The target is a cupin fold metalloprotein of the WbuC family.

Target sequence: MIKITDKLMNTLSSKAKTSVRKRCNYNFHNSNSDCIQRFLNVAEPDTYVRSHKHENPDKIEIFLILKGRVLVIEFDDDGKITDHIILDSEKGNNGVEISPKTWHSFIVLKEGSVLYEIKEGPYIMETDKIFAEWAPEEGTKEAQKFNEKILSNLKIHLS

Starting binder: HPLSPEQENKKLNRRAYLQDQLAQAQQMLEPLAAQGDEERNRAAIQDNQAAAVKVQGMIRKVDRL

Co-folded model of the target and the binder:
């Protein structure tokens, strides 16, 4: 039995806060070869997740909120927002399933946010994600502005 | 030949991503090497060891930029 407790989540949140990328994973699967990849995605508001899709191989992806607030966004091929939800552990917006070939990202709205993520495996670094050309690269000043524009367009504030 | 501030930040983010991948492989290895299950878990142990070696090589390449 592997337990998901406040102690584990708080430890991982502290690691995320001091990391360069402002997020970290904690894996429950045995290796990248497992057909069901299962992990905590623990992230802070400053993190930038580049908009991407899972295609060839196609993968279903599930996000469940365990703690905090996370905006999940879907886009069309031109980068226009087609759907969104604020996952909130205190307000009954508990999760989403993302279909294969769907452009998506998330923006963390509250410190100490924790997603439980389930994704089809195997994980192969080189083919896992296709990044959207209209989304800026991680580590650029454009990346910082990209998320701010989404929040402004949706009239969403960080908590 | 010094990198620009933006190139340094991209290098830093790439290195951090690779260090996260290394840490995940190491984190998965620890329970698999636990007493009693090592032979049953041999394929998963080998996968995590190979992933760690591959990622360590990628980190060294980034450090040479």
């Amino acid at each position: 039995m592997i337990k998901i407790t406040d102690k584990l989540m708080n430890t991982l949140s502290s690691k995320a806060k001091t990391s360069v990328r402002k997020r970290c994973n904690y894996n429950f699967h045995n290796s990248n070869s497992d057909c069901i990849q299962r992990f905590l995605n623990v992230a802070e508001p400053d993190t930038y997740v580049r908009s991407h899709k899972h295609e060839n191989p196609d993968k279903i992806e599930i996000f469940l909120i365990l703690k905090g607030r996370v905006l999940v966004i879907e886009f069309d091929d031109d980068g226009k927002i087609t759907d969104h939800i604020i996952l909130d552990s205190e307000k009954g917006n508990n999760g989403v399933e993302i279909s294969p070939k769907t452009w998506h990202s998330f923006i963390v709205l509250k410190e100490g946010s924790v997603l439980y993520e389930i994704k089809e495996g195997p994980y192969i670094m080189e083919t896992d994600k296709i990044f959207a050309e209209w989304a800026p690269e991680e580590g650029t000043k454009e990346a910082q502005k990209f998320n701010e524009k989404i929040l402004s367009n949706l009239k969403i504030h960080l908590s | 030949h010094p990198l620009s501030p933006e190139q340094e930040n991209k290098k830093l983010n790439r290195r951090a991503y690779l260090q996260d991948q290394l840490a995940q492989a190491q984190q998965m290895l620890e329970p698999l090497a636990a007493q009693g299950d090592e032979e049953r878990n041999r394929a998963a142990i080998q996968d995590n060891q190979a992933a760690a070696v591959k990622v360590q090589g990628m980190i060294r390449k980034v450090d040479r930029l």

Every structure and binding effect described here is computed, and none has been measured.

The first mutant swaps E to Y at position 6 and Q to H at position 24. The binder's E6 rests on the target's T140, near the like-charged E142, while its Q24 touches target N25 and hydrogen-bonds to N27. How does predicted affinity compare with that of the starting design, our incumbent until something beats it? It falls far short. No reliable bound arrangement emerges, so contacts cannot tell us which swap is responsible.

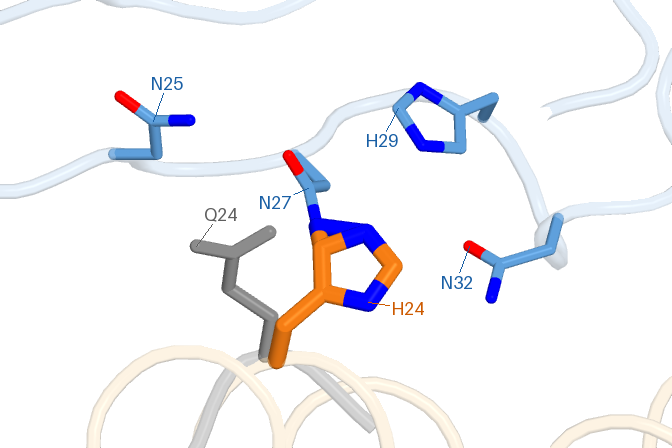
Q to H at position 24 is shown with target N25, N27, H29 and N32, the old side chain gray, the new one orange and the target blue. Only one of the repeated predictions is pictured each time, with dashes for its possible hydrogen bonds; the discussion ignores those that don't recur across predictions.

Now take Y to F at position 17, in the first helix, and A to Y at position 51, in the second. Binder Y17 lies against target R21 and M125 and hydrogen-bonds to Y123; binder A51 just grazes target N32. Does the pair favor or disfavor binding? The prediction favors it strongly, and this mutant becomes the incumbent. F17 keeps the packing without the hydrogen bond, the binder's Y51 and L18 reach target M125, and its Q21 shifts from M125 to Y123. Better burial of the greasy methionine may explain the gain, though neither swap is tested alone.

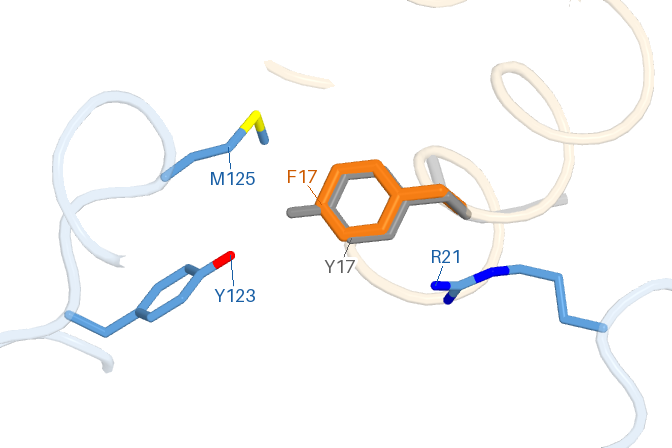
Y to F at position 17 is shown with target R21, Y123 and M125.

The binder's F17 now covers target R21 and M125, and its A44 touches target N30. Would it bind better or worse after F to L at position 17 and A to G at position 44? Worse, the prediction says. L17 retains M125 but misses R21, and G44 hardly reaches N30. Both swaps plausibly cost packing surface, and glycine may also loosen the helix.

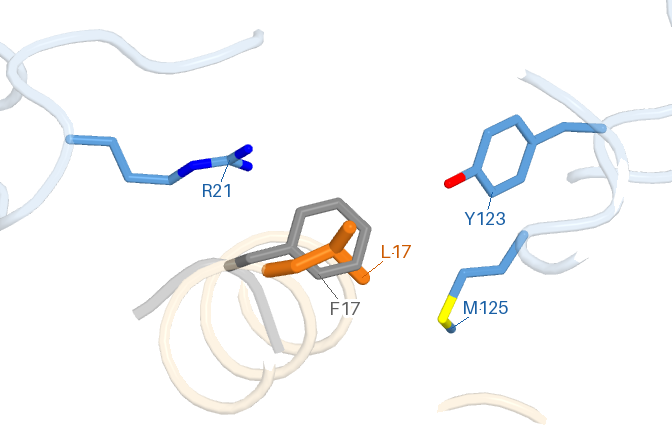
F to L at position 17 appears beside target R21, Y123 and M125.

Consider F to Y at position 17, again over target R21 and M125, with M to Q at position 28, where methionine lies along target N27, H29, N30 and S31. Is this mutant expected to bind more tightly than the incumbent? No, less tightly. Y17 regains its bond to target Y123, and Q28 bonds to the backbone of target N27 and H29, but binder D20 loses its salt bridge to target R21. Perhaps the new hydrogen bonds, which compete with water, cannot repay methionine's broad packing.

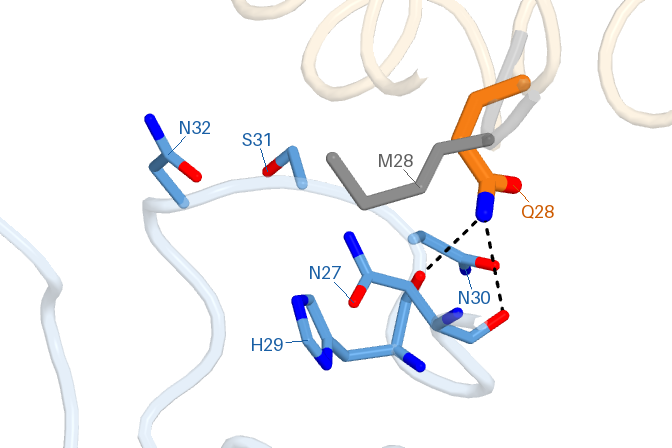
M to Q at position 28 is drawn with target N27, H29, N30, S31 and N32.

Next come N to I at position 9, K to N at position 10 and Q to R at position 27. Binder N9 bonds to the backbone of target G139, K10 pairs with target E137, and Q27 touches target Y26 and bonds to the N27 backbone. In what direction, if any, does predicted binding move? Downward. R27 adds a hydrogen bond to target Y26, but I9 loses the backbone bond and N10 the salt bridge. The binder also loses contact with target V20 and its salt bridge to R21, suggesting a poorly seated first helix.

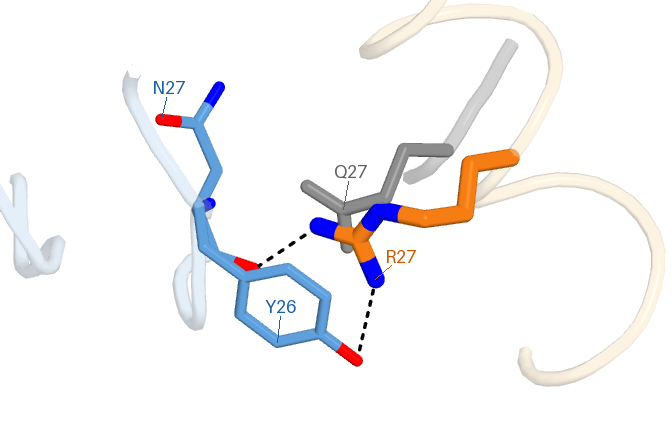
Q to R at position 27 is shown beside target Y26 and N27.

Suppose only gains in predicted binding count. Does a mutant qualify with K to N at position 10, F to Y at position 17 and N to L at position 48? The lysine pairs with target E137, the ring covers R21 and M125, and the asparagine touches S31 and bonds to the N30 backbone. It doesn't qualify; predicted binding drops steeply, with no dependable pose. Leucine's side chain cannot make asparagine's hydrogen bond, which is one possible cause.

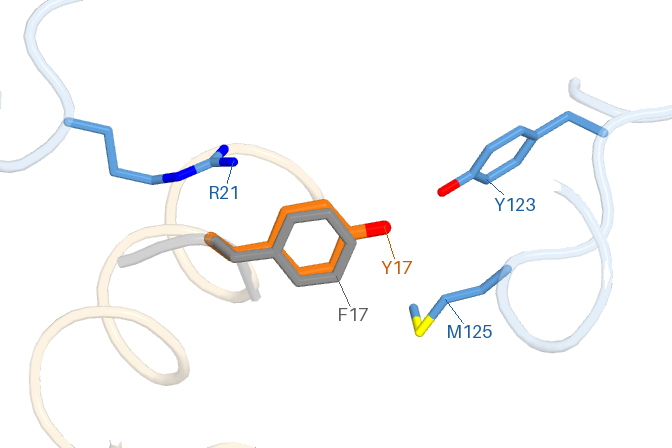
F to Y at position 17 is laid onto the earlier design's pose, with target R21, Y123 and M125.

Take L to R at position 12, R to K at position 40 and R to A at position 64. Of these binder residues, only L12 steadily touches the target, at V20. How does computed affinity compare? It matches the incumbent closely, so the swaps are not kept. R12 still leans on V20, presumably through the hydrocarbon part of its side chain, and the other positions remain without steady contact.

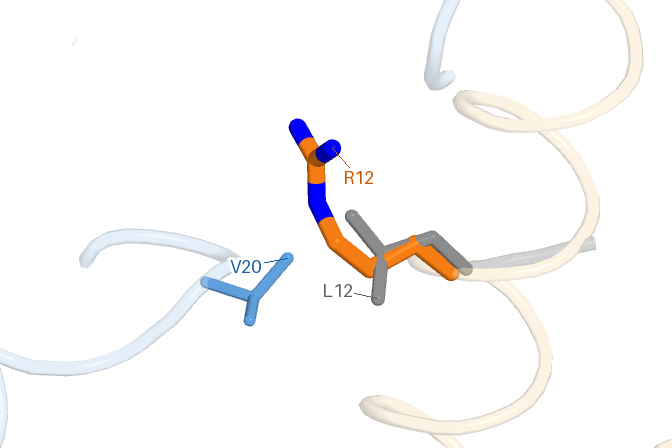
L to R at position 12 appears with target V20.

Binder Q27 meets target Y26 and the N27 backbone, and binder Y51 sits against target M125. Do Q to N at position 27 and Y to D at position 51 favor or disfavor binding? They heavily disfavor it in the prediction. Without a trustworthy pose we can only guess that the shorter amide cannot reach, or that a carboxylate suits methionine poorly.

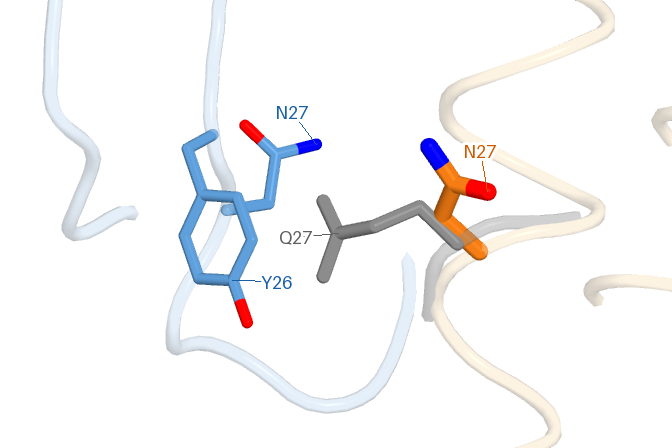
Q to N at binder position 27 is laid onto the earlier design's pose, with target Y26 and N27.

Now swap E to A at position 6, L to E at position 12 and N to Y at position 13. On the target, the glutamate touches T140, the leucine V20, and the asparagine E138 and G139. Better or worse? Neither; predicted binding is similar, and the incumbent stays. Y13 extends its reach to target V20 and R21 and E12 keeps V20, while A6 loses contact. Gains and losses may cancel.

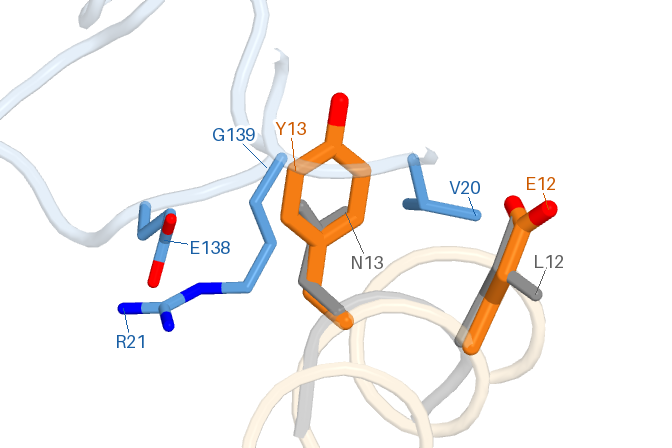
N to Y at position 13 and L to E at position 12 are shown with target V20, R21, E138 and G139.

Binder A16 nestles against target V20 and R21, and binder D20 forms a salt bridge with that arginine. With A to T at position 16 and D to Y at position 20, is modelled binding tighter? No, it is far weaker, and the binder's placement becomes uncertain. Larger side chains a helical turn apart might crowd R21, but no contacts confirm this.

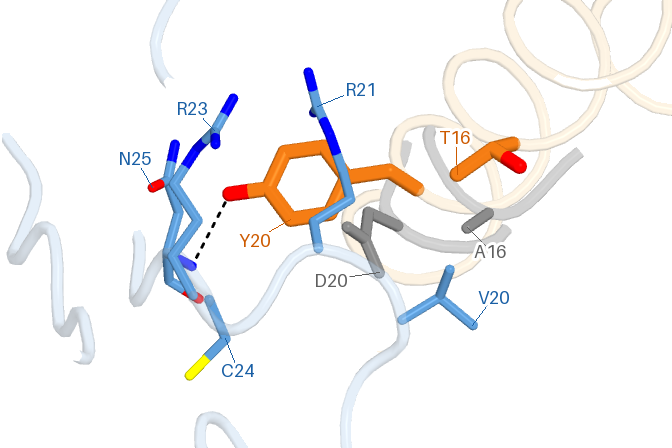
D to Y at position 20 and A to T at position 16 appear with target V20, R21, R23, C24 and N25.

Try N to S at position 9, where asparagine touches target G139 and bonds to its backbone, with F to Y at position 17, over target R21 and M125. Which way does predicted binding move? It stays put, as does the incumbent. S9 preserves the backbone bond, and Y17 adds one to target Y123. Either ring seems acceptable here, which hints that Y51 mattered more in the earlier gain.

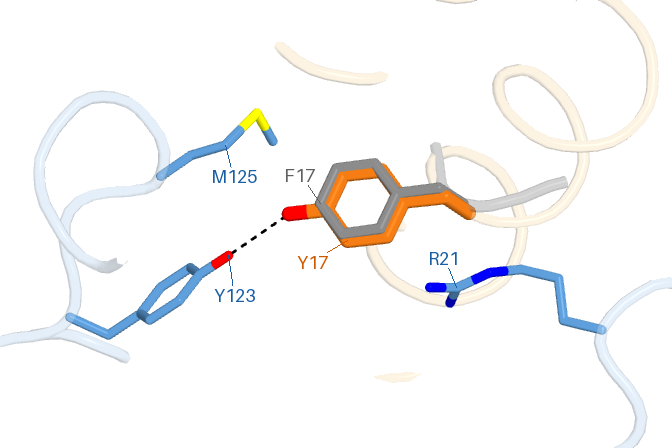
F to Y at position 17 is drawn with target R21, Y123 and M125.

Another mutant combines E to I at position 6, F to Y at position 17 and D to P at position 20. The glutamate touches target T140, the ring covers R21 and M125, and the aspartate pairs with R21. Does it qualify as an improvement? It doesn't; computed binding falls sharply. I6 loses contact, Y17 bonds to target Y123 but leaves R21, and P20 only brushes that arginine. Binder K10 also loses target E137. Proline lacks a backbone NH and probably distorts the helix.

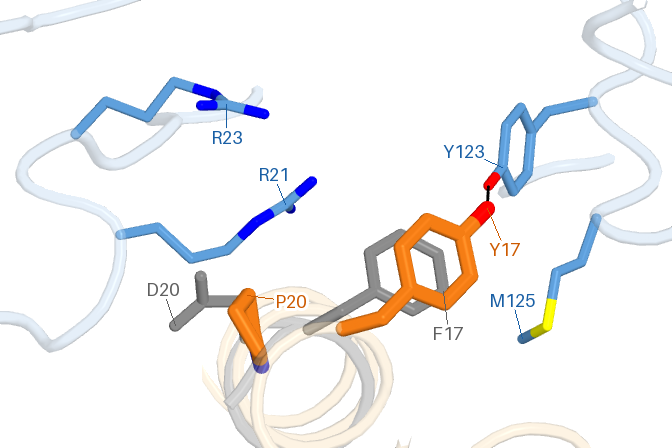
F to Y at position 17 and D to P at position 20 are shown with target R21, R23, Y123 and M125.

What about D to E at position 20, the partner of target R21, and N to V at position 48, which meets target S31 and the N30 backbone? Predicted affinity falls well short of the incumbent's, with no credible pose to inspect. Glutamate keeps the charge, though with a longer reach, whereas valine removes a hydrogen-bonding group. Both mutants that make position 48 hydrophobic fare badly, so suspicion leans there.

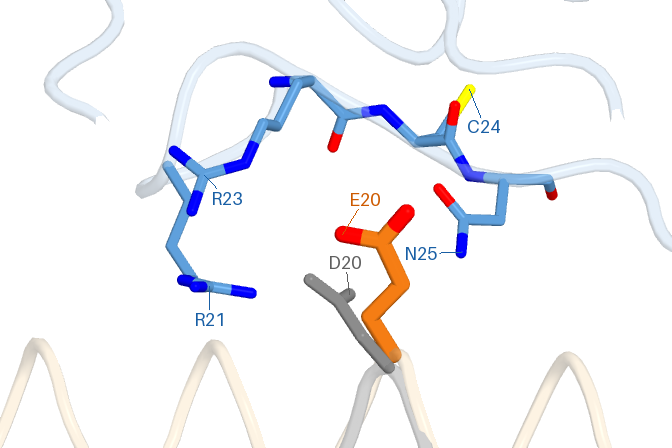
D to E at position 20 is laid onto the earlier design's pose, with target R21, R23, C24 and N25.

Consider D to Q at position 20, Q to R at position 21 and M to L at position 58, whose present residues meet target R21, Y123 and M125 respectively. Is binding favored or disfavored? Strongly disfavored, by a prediction that settles on no clear arrangement. Removing an acid and adding a base near the target's R21 could cause repulsion, but that is conjecture.

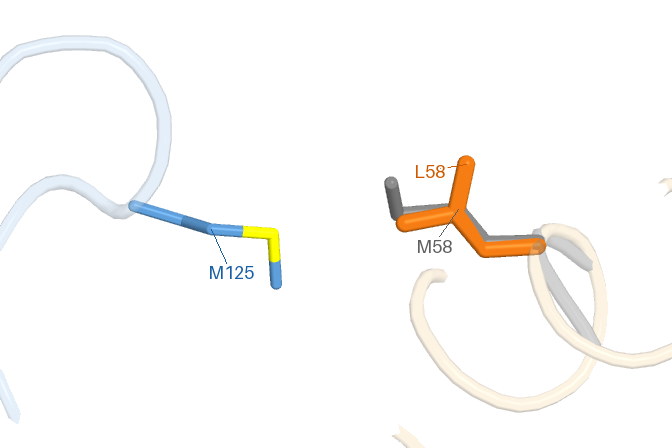
M to L at position 58 is laid onto the earlier design's pose, with target M125.

Now combine N to S at position 9, N to Y at position 13 and P to N at position 31. Binder N9 bonds to target G139, N13 touches target E138 and G139, and P31 has no lasting contact. Would the mutant bind better or worse? Better, as predicted, and it becomes the incumbent. S9 holds the backbone bond, Y13 adds target V20 and R21, and N31 hydrogen-bonds to target Y26. Binder Q35 gains a bond to target N30. The first two swaps have appeared in neutral mutants, so replacing a helical proline may be the difference, though it is not isolated.

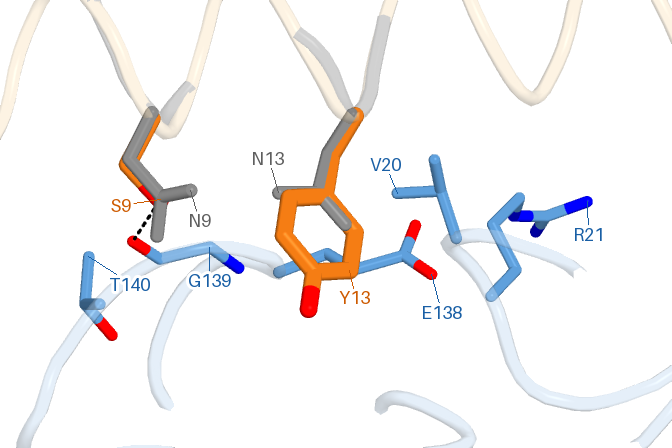
N to Y at position 13 and N to S at position 9 appear with target V20, R21, E138, G139 and T140.

Binder E6 still sits on target T140 near E142, and binder K54 pairs with target E126. Do E to R at position 6 and K to Y at position 54 tighten predicted binding? No, it is about as tight, and neither is kept. R6 forms a salt bridge with E142, while Y54 offers E126 only a hydrogen bond. One salt bridge may simply be traded for another.

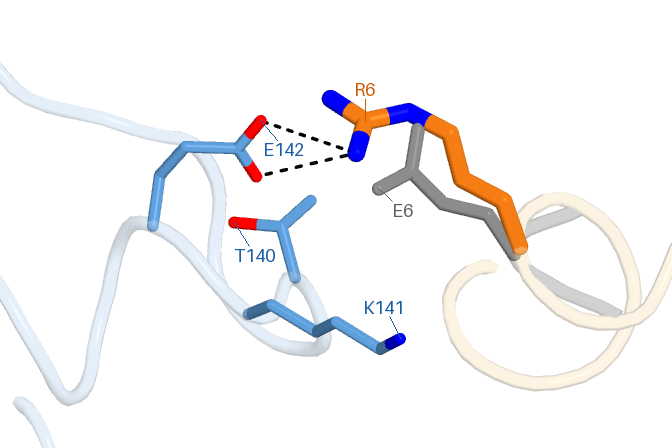
E to R at position 6 is shown with target T140, K141 and E142.

Take D to S at position 20, the partner of target R21, and D to Y at position 47, which hydrogen-bonds to target S33. Where does computed binding go? Essentially nowhere, so the incumbent remains. S20 gives up the salt bridge and binder Y51 leaves target M125, but Y47 spreads over target S31, N32 and S33. Either that packing compensates, or the lost contacts matter less than they seem to.

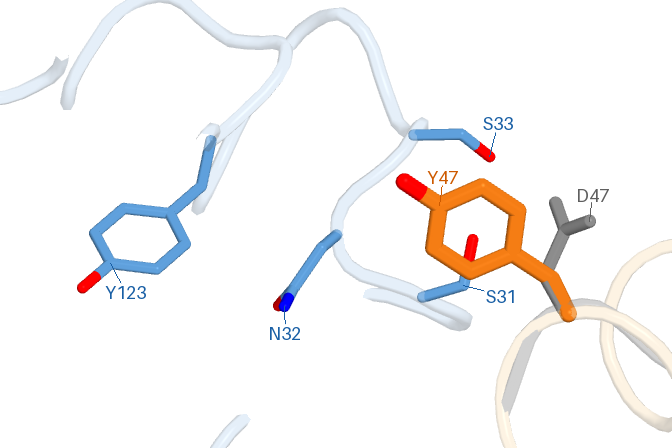
D to Y at position 47 is drawn with target S31, N32, S33 and Y123.

Binder Q21 rests on target Y123, and binder A44 on target N30. Do Q to F at position 21 and A to T at position 44 earn a place? They don't; predicted binding goes down. F21 touches target Y123 and M125 and T44 keeps N30, but binder Y51 moves from M125 to target N32, and binder D47 loses target S33. The new ring may compete with Y51 for room.

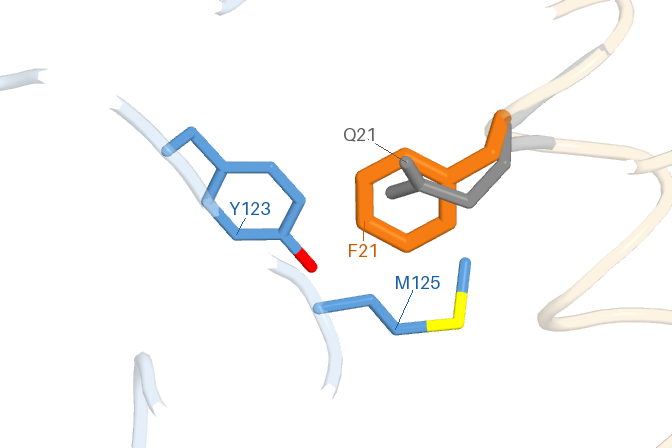
Q to F at position 21 appears beside target Y123 and M125.

Now swap Q to I at position 27, N to M at position 31 and L to H at position 32. The glutamine touches target Y26 and bonds to the N27 backbone, the asparagine bonds to Y26, and the leucine touches N30. How does expected affinity compare? It falls far below the incumbent's. H32 bonds to the target's N30 backbone, but I27 loses contact, M31 merely skims target I2, and binder Q35 loses its bond to N30. This stretch appears to need its polar partners.

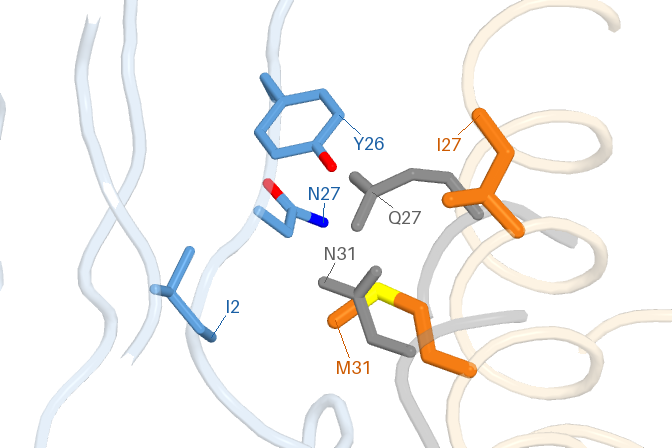
Q to I at position 27 and N to M at position 31 are shown with target I2, Y26 and N27.

The incumbent is therefore the best design overall, predicted to bind far better than the start. It carries N to S at position 9, N to Y at position 13, Y to F at position 17, P to N at position 31 and A to Y at position 51.

Final binder: HPLSPEQESKKLYRRAFLQDQLAQAQQMLENLAAQGDEERNRAAIQDNQAYAVKVQGMIRKVDRL

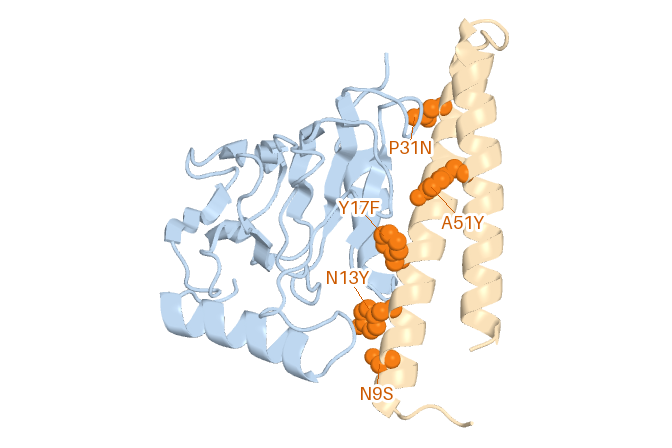
The whole final complex shows the target in pale blue and the binder in pale orange, with side chains that differ from the start as orange spheres.

So what does this target want? The predictions favor nonpolar cover for its M125, supplied by an aromatic ring at binder position 17 together with L18, Y51 and M58. Along the target's stretch from N25 to S31, they favor hydrogen-bonding amides at binder positions 24, 27, 31 and 48, around a methionine at 28. At the target's loop from E137 to G139, they suit a small hydrogen-bonding residue at binder position 9, lysine at 10 and tyrosine at 13. Binder positions 6 and 12 seem more forgiving, and position 20 can give up its salt bridge, at least as serine alongside Y47.

Because the swaps come in groups, the warnings are inferences too. The predictions argue against proline or glycine within the contacting helices, hydrophobic replacements for those amides, added bulk at binder positions 16, 20 and 21, and an acid at 51.